# Designing a minibinder for a thioesterase-like domain

This site asks a binder to cover a nonpolar patch while accommodating the charges around it. The target, a fluoroacetyl-CoA-specific thioesterase-like domain-containing protein, presents strands bearing valine, leucine and alanine beside acidic and basic residues, with a lysine-bearing loop and an arginine-rich helix nearby. None of these binders has been made or tested; all structures and outcomes are computed.

Target: MVAIGQTGEASITVTHADTASAVALSSQDSFPAVLATARMIALMEVAAARVLTPMLKEGELSVGVVVNIKHSAATPVGGTAKAVATYLGTEGKLHRFRVEAFDDAGPIGEGDHARAIIATDRLLSGAARRKGP

Starting binder: QNWTEEEEEEFREFLEEFRENKRKGRERLAAAGDAASPVDRRMFAASMEFQMQLMRDTFPPELIRKYLQ

In silico complex, binder last:
């Protein structure tokens, strides 16, 4: 059982692959070479998932359900980004978190996140059924 | 019928839990009244939507229809 107020953390050193410029799907997409919002969110998800690890049964993983995040500062390549997730308890099957991210200069993002614990085989089977002809 | 008796029992347990989660969440929001935050309301809505999608992904549609007509 995880206590309300418990935290999880995740850190990276920002590479070019972590920047918004790396999100481009074609040569016509142009984004700046600073930490991508999606990568900051992924880091927040890892931090939150780490809080839930002690609760996982065999064959279970957590998946993100709610992402409500603000990204307020640009982090350069070579900078350190750190996410902290604070456990807030449950709403039904959802595990709620406050998530925050920081770089070397201070806060860069924050918001609310919720994850569900689910049997991996059940999730993958459901995903496979969505694939149509 | 395209489901097993075990599957039907699992569905009944799922449905009981779903209804209980719905009742508890509604009671919590009602008790908070105007003090309930937008985040709390959003999380309750997301929880209900997640459980409904999980139901559809886990159980055959014909089984679901049997209990939710």
């Amino acid at each position: 059982m995880v206590a309300i107020g418990q935290t999880g953390e995740a850190s990276i050193t920002v590479t070019h692959a972590d920047t918004a410029s790396a999100v481009a799907l074609s040569s016509q997409d142009s984004f700046p070479a600073v930490l991508a919002t999606a990568r900051m969110i992924a880091l927040m998800e890892v931090a939150a998932a780490r809080v839930l690890t002690p609760m996982l049964k065999e064959g279970e993983l957590s998946v993100g359900v709610v992402v409500n995040i603000k990204h307020s500062a640009a982090t350069p390549v070579g900078g350190t980004a750190k996410a902290v997730a604070t456990y807030l308890g449950t709403e039904g099957k959802l595990h709620r978190f406050r998530v925050e991210a920081f770089d070397d200069a201070g806060p860069i993002g924050e918001g609310d996140h919720a994850r569900a614990i689910i049997a991996t085989d059940r999730l993958l089977s459901g995903a496979a059924r969505r694939k149509g002809p | 019928q395209n489901w097993t008796e075990e599957e039907e029992e699992e569905f009944r347990e799922f449905l009981e839990e779903f209804r209980e989660n719905k009742r508890k969440g509604r009671e919590r929001l009602a008790a908070a009244g105007d003090a309930a935050s937008p985040v709390d309301r959003r999380m309750f809505a997301a929880s209900m939507e997640f459980q409904m999608q999980l139901m559809r992904d886990t159980f055959p549609p014909e089984l679901i229809r049997k209990y939710l007509q």

The 69-residue binder meets the target mainly through its second helix, with support from its first. Changes are always in the binder. Residues mentioned here with numbers up to 61 are the binder's, and those from 63 upward are the target's.

## The second helix against the strands

The first mutant combines F44R, Q51M and L54F. Binder Phe44 rests on target Glu91, while Gln51 and Leu54 lie against Lys93. The mutant comes out far behind the start in the prediction. Arg44 and Met51 keep the old partners, but Phe54 shifts to Arg122 and Phe50 leaves Lys93, suggesting a poorer fit around the target's loop.

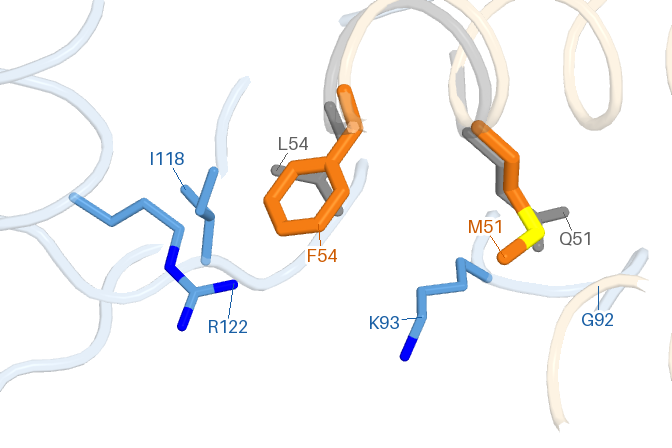
L54F and Q51M near target Lys93 and Arg122, with old side chains gray, new ones orange and target residues blue. These views use one predicted model apiece and draw its polar contacts as dashes; the text follows the consensus of the predictions, so the two can differ.

D40N and M43F, also made on the start, alter Asp40, which forms a salt bridge with target Arg96, and Met43, which sits among Val66, Glu91, Arg96, Asp112 and Ala114. Predicted affinity decreases sharply. Asn40 offers Arg96 only a hydrogen bond, and Phe43 trades Val66 for His113. The lost charge, the rigid ring or both may be responsible.

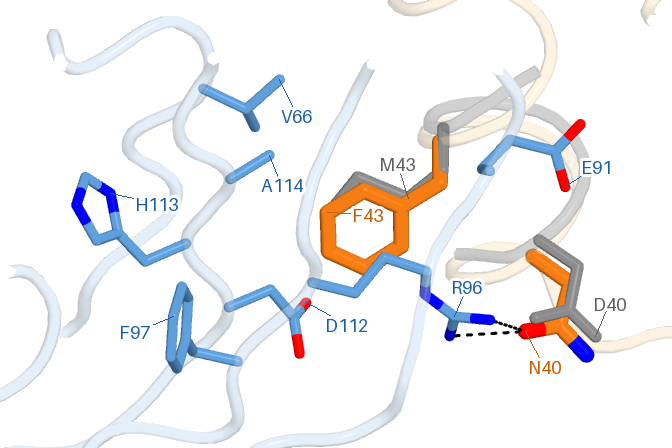
M43F and D40N with target Val66, Arg96 and His113.

R42M and L54Q replace Arg42, which grazes target Asn68 and Asp112, and Leu54, which leans on Lys93. This mutant is predicted to bind better and becomes the best design so far. Met42 settles against Val66 and Asn68, and Gln54 hydrogen-bonds to Lys93, although Glu17 loses its salt bridge to that lysine. Methionine plausibly suits the exposed valine, and an amide the charged loop, but their contributions cannot be separated.

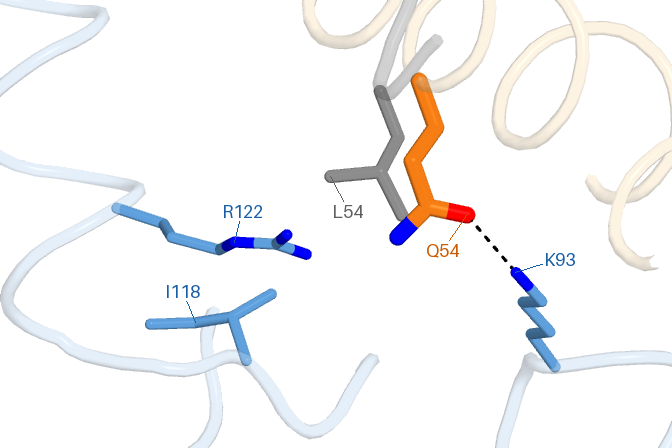
L54Q beside target Lys93, Ile118 and Arg122.

With Met42 and Gln54 carried forward, the next changes are V39T, F44V and D57G. Val39 touches target Asp112, Phe44 touches Glu91, and Asp57 just reaches Arg129. The set is computed to be unfavorable. Thr39 hydrogen-bonds to Asp112, Gly57 makes a backbone hydrogen bond with Arg129, and the Glu17 bridge returns. However, Met43 loses Asp112 and Gln54 its bond to Lys93, and glycine may weaken the helix.

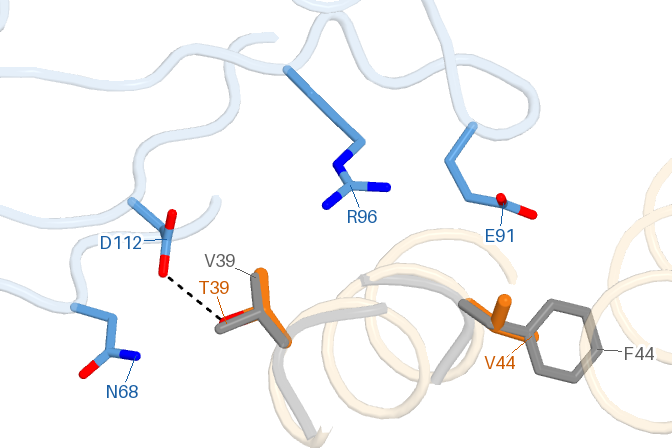
V39T and F44V near target Glu91 and Asp112.

E17G, D40T and M43K affect a faint contact with target Lys93, the Arg96 salt bridge and the methionine lying across the strands. By the model, the mutant is far less likely to bind. It has no reliable bound arrangement, so contacts cannot explain the result, though placing lysine near Arg96 while removing an acid could cause repulsion.

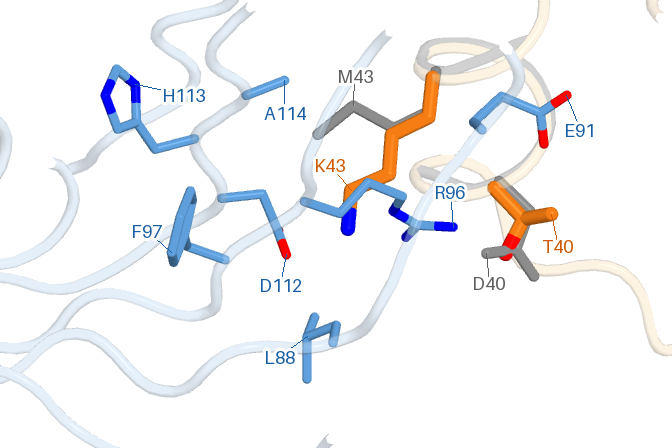
M43K and D40T, overlaid on the earlier design's pose, near target Glu91, Arg96 and Asp112.

V39I, M42L and M43E change a cluster in which Val39 meets target Asp112, Met42 meets Val66 and Asn68, and Met43 spans the strands. The mutant is predicted to bind much worse. Ile39 gains Asn68 as Leu42 loses it. Glu43 bridges to Arg96 but gives up Val66, Asp112 and Ala114, so an ion pair seems a poor substitute for broad packing.

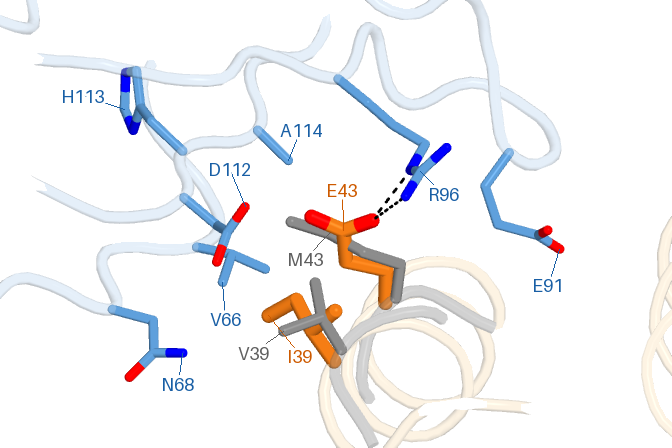
M43E and V39I with target Val66, Asn68 and Arg96.

## The target's loop and neighboring helix

E17A, Q51G and D57S shorten Glu17, which brushes target Lys93, Gln51, which lies against it, and Asp57, at the edge of Arg129. The prediction puts this mutant far behind. Its placement on the target is uncertain; lost loop coverage and a helix loosened by glycine are possible causes.

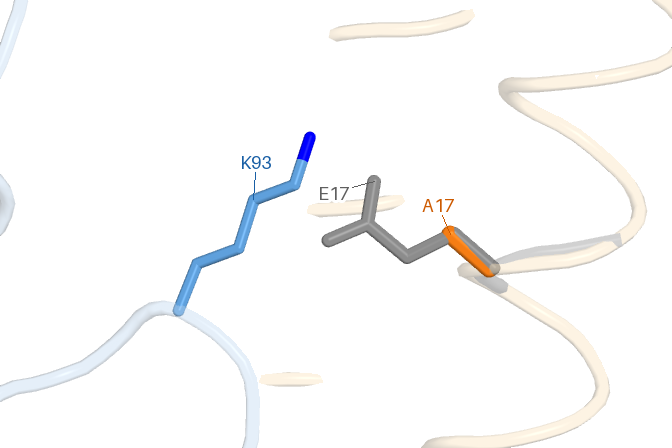
E17A, overlaid on the earlier design's pose, beside target Lys93.

F14E, F50W and Q51E all involve neighbors of target Lys93. Phe14 skims it, Gln51 rests on it, and Phe50 covers it along with Val65, Leu94 and Ala116. Predicted affinity increases, and all three changes join the best design so far. Glu14 forms a salt bridge with Arg122, Trp50 exchanges Leu94 for Ile118, and Glu51 hydrogen-bonds to the Lys93 backbone. Glu17 regains its bridge, while Gln54 moves from Lys93 to Ile118 and a backbone hydrogen bond with Arg122. Acids facing basic residues and a wider ring over the nonpolar patch may both help.

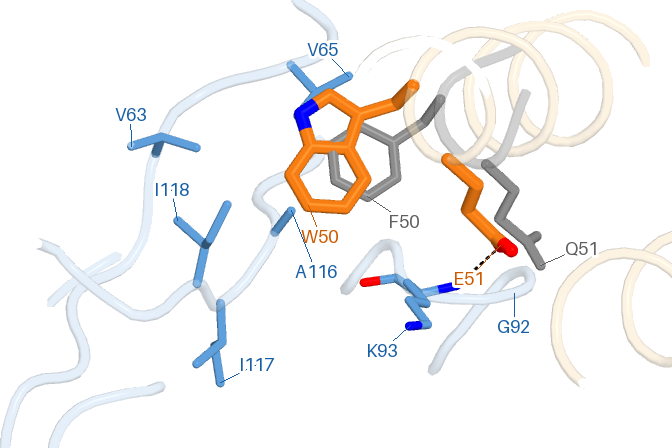
F50W and Q51E with target Val65, Lys93, Ala116 and Ile118.

On this new base, E17F and P61K replace Glu17, paired with target Lys93, and Pro61, a third-helix residue that hardly reaches Arg129. The pair is computed to be unfavorable. Phe17 touches Lys93 without a salt bridge, Lys61 finds no stable partner, and Gln54 loses Ile118 and Arg122. The missing charge pair is one likely cost.

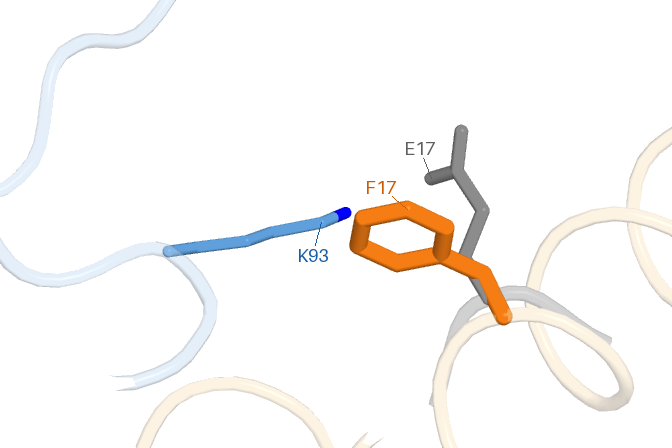
E17F beside target Lys93.

N21D and E51Q alter Asn21, which sits on target Gly92, and Glu51, bonded to the Lys93 backbone. Predicted affinity is about the same, and neither change is kept. Asp21 adds a salt bridge to Lys93 while Gln51 loses the backbone bond. The effects may cancel, or both may be small.

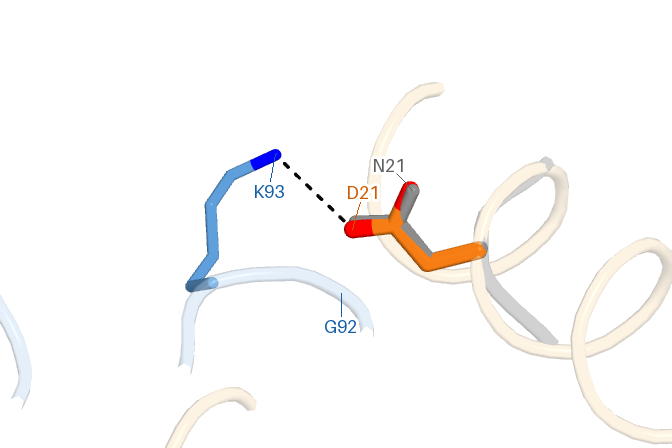
N21D near target Gly92 and Lys93.

## The central strands and their borders

M43L and Q54L put leucine in place of the strand-spanning Met43 and of Gln54, which contacts target Ile118 and Arg122. The mutant comes out behind in the prediction. Leu43 misses Asp112 and Ala114, and Leu54 keeps both neighbors but no hydrogen bond. Leucine probably lacks the reach of unbranched methionine.

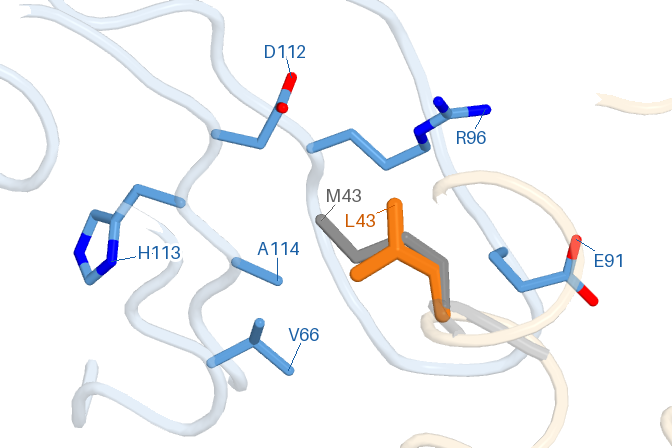
M43L among target Val66, Arg96, Asp112 and Ala114.

N21K, F44L and S47D change Asn21 on target Gly92, Phe44 on Glu91, and Ser47 on Glu91 and Leu94. Binding becomes much less likely, by the model. Leu44 retains Glu91 and Asp47 bonds to the Lys93 backbone, but Lys21 approaches Lys93 and the Glu14 and Glu17 bridges disappear. Like charges, including Asp47 beside Glu91, probably unsettle the interface.

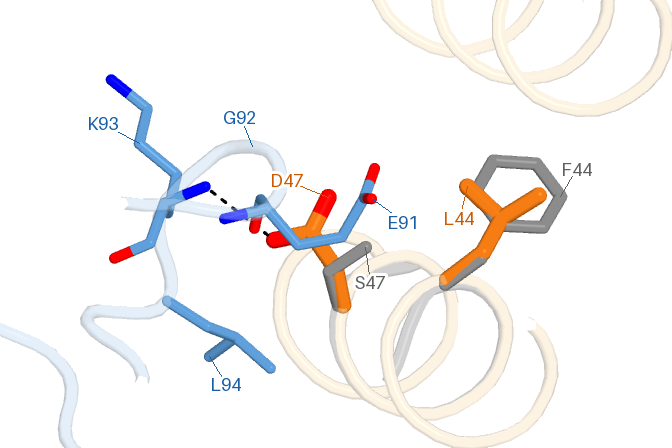
S47D and F44L along target Glu91, Gly92, Lys93 and Leu94.

D40E and M43H lengthen the acid paired with target Arg96 and replace the methionine on the strands. This mutant is predicted to bind worse. Glu40 keeps the bridge but nears Glu91, His43 lacks the Val66 and Ala114 contacts, and Val39 leaves Asp112. Repulsion and reduced nonpolar packing could each contribute.

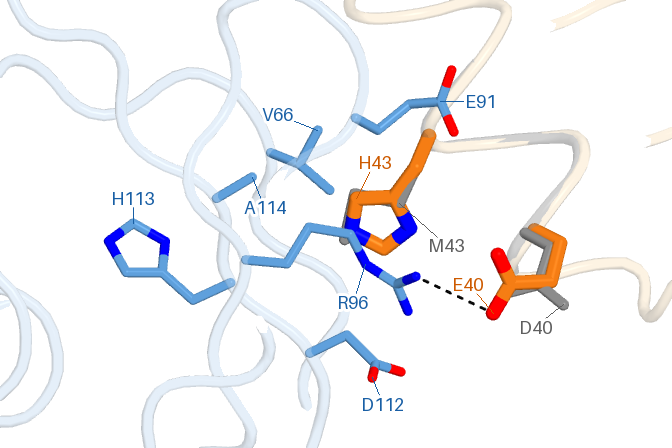
M43H and D40E with target Val66, Glu91 and Arg96.

E14D and E51D each remove one methylene, from the acids that engage target Arg122 and the Lys93 backbone. Predicted affinity decreases. Asp14 has no lasting contact, Asp51 loses the hydrogen bond, and Trp50 slides from Lys93 and Ile118 toward Val63 and Leu94. Since the charges are unchanged, length appears to matter.

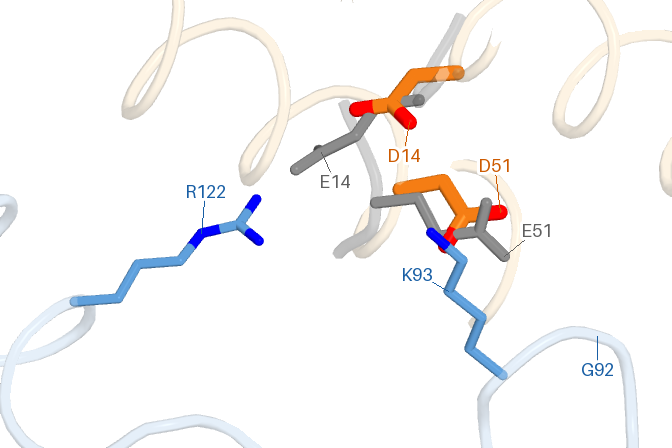
E51D and E14D near target Gly92, Lys93 and Arg122.

M43F, E51L and Q53A replace Met43 on the strands, Glu51 at the loop, and Gln53, which grazes target Arg130. The combination is computed to be strongly unfavorable. Phe43 keeps methionine's partners and adds His113, while Ala53 has no persistent contact. Leu51 loses the backbone bond, Asn21 leaves Gly92, and Trp50 leaves Lys93 and Ile118, so the cost may lie around the loop.

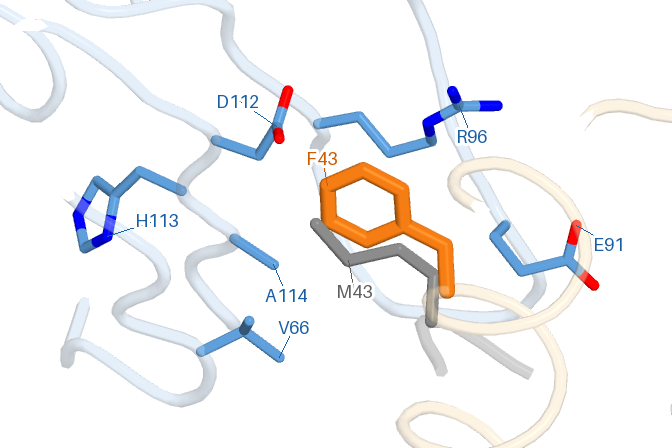
M43F among target Val66, Arg96, His113 and Ala114.

## Both ends of the binding helix

M43K, Q53M and D57H involve the same Met43 and Gln53 plus Asp57, which now touches target Gly126, makes a backbone hydrogen bond with Arg129 and bridges to Arg130. The mutant falls far behind in the prediction. No dependable pose emerges, so burial of lysine and loss of the Arg130 bridge are only possible explanations.

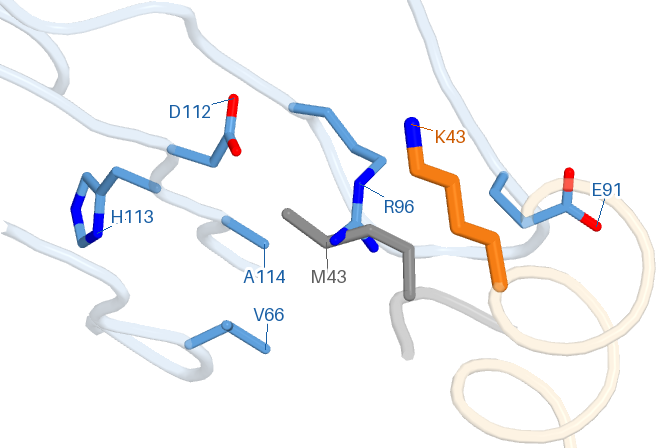
M43K with target Val66, Glu91, Arg96 and Asp112.

M42Y, M55E and T58E change Met42 on target Val66 and Asn68, Met55 at the fringe of Arg122, and Thr58, which hydrogen-bonds to that arginine. Predicted affinity decreases greatly. Tyr42 adds a hydrogen bond to Asn68, Glu55 stays peripheral, and Glu58 bridges to Arg122, while Gln54 loses Ile118. These contacts do not explain so large a drop.

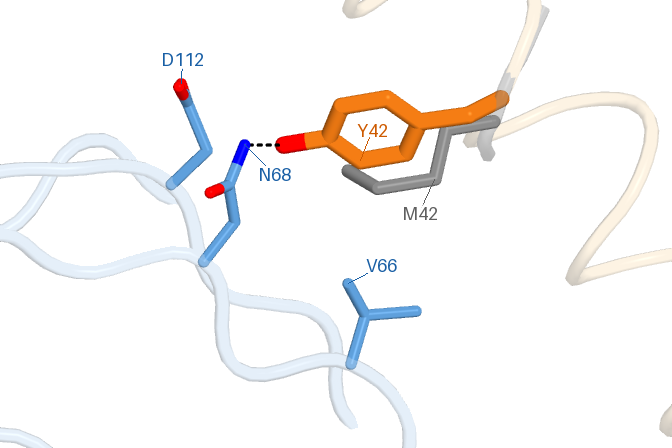
M42Y beside target Val66, Asn68 and Asp112.

E14A, V39G and P60H replace Glu14, paired with target Arg122, Val39 on Asp112, and the loop residue Pro60, which brushes Arg129. The mutant is predicted to bind far worse. Ala14 and His60 hold no regular contact, Gly39 only skims Arg96, and Glu51 and Gln54 lose their hydrogen bonds. Removing supports at both ends of the site may loosen the whole fit.

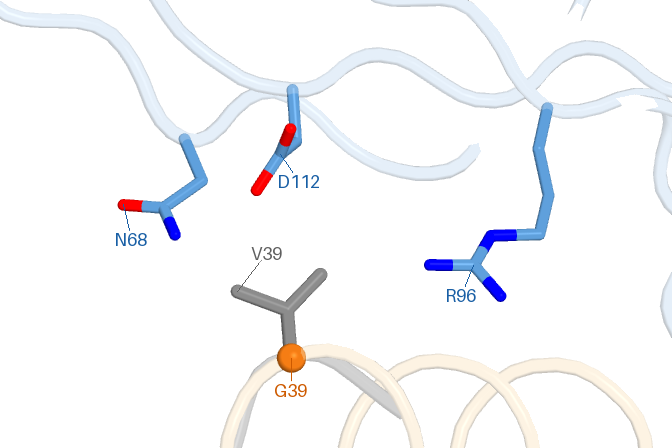
V39G near target Asn68, Arg96 and Asp112.

## The whole interface

The best design overall carries F14E, R42M, F50W, Q51E and L54Q. It is predicted to bind far better than the start, with a confidently modelled interface.

Final binder: QNWTEEEEEEFREELEEFRENKRKGRERLAAAGDAASPVDRMMFAASMEWEMQQMRDTFPPELIRKYLQ

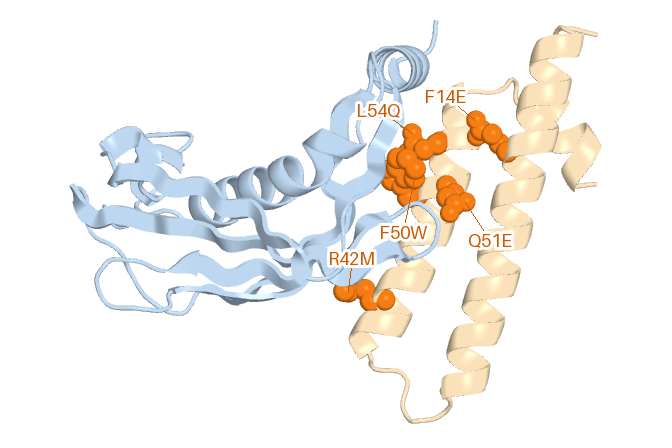
The final complex, with the target pale blue, the binder pale orange and side chains that differ from the start as orange spheres.

The predictions favor a nonpolar center on the binder's second helix: flexible Met42 and Met43 over target Val66, supported by Val39, and a broad aromatic Trp50 over Val65, Ala116 and Ile118. Every mutant replacing Met43 comes out behind, although each also carries other changes.

Around this center, they favor acids that reach the target's basic residues: Glu14 to Arg122, Glu17 to Lys93, Asp40 to Arg96 and Asp57 to Arg130. Binder Arg28 pairs with target Glu91. Long polar side chains suit positions 51 and 54, and small Ser47 fits beside the loop. The predictions argue against charged, branched or ring side chains at position 43, shortening the acids at 14 and 51 together, glycine within the helices, and extra like charges beside target Glu91 or Lys93.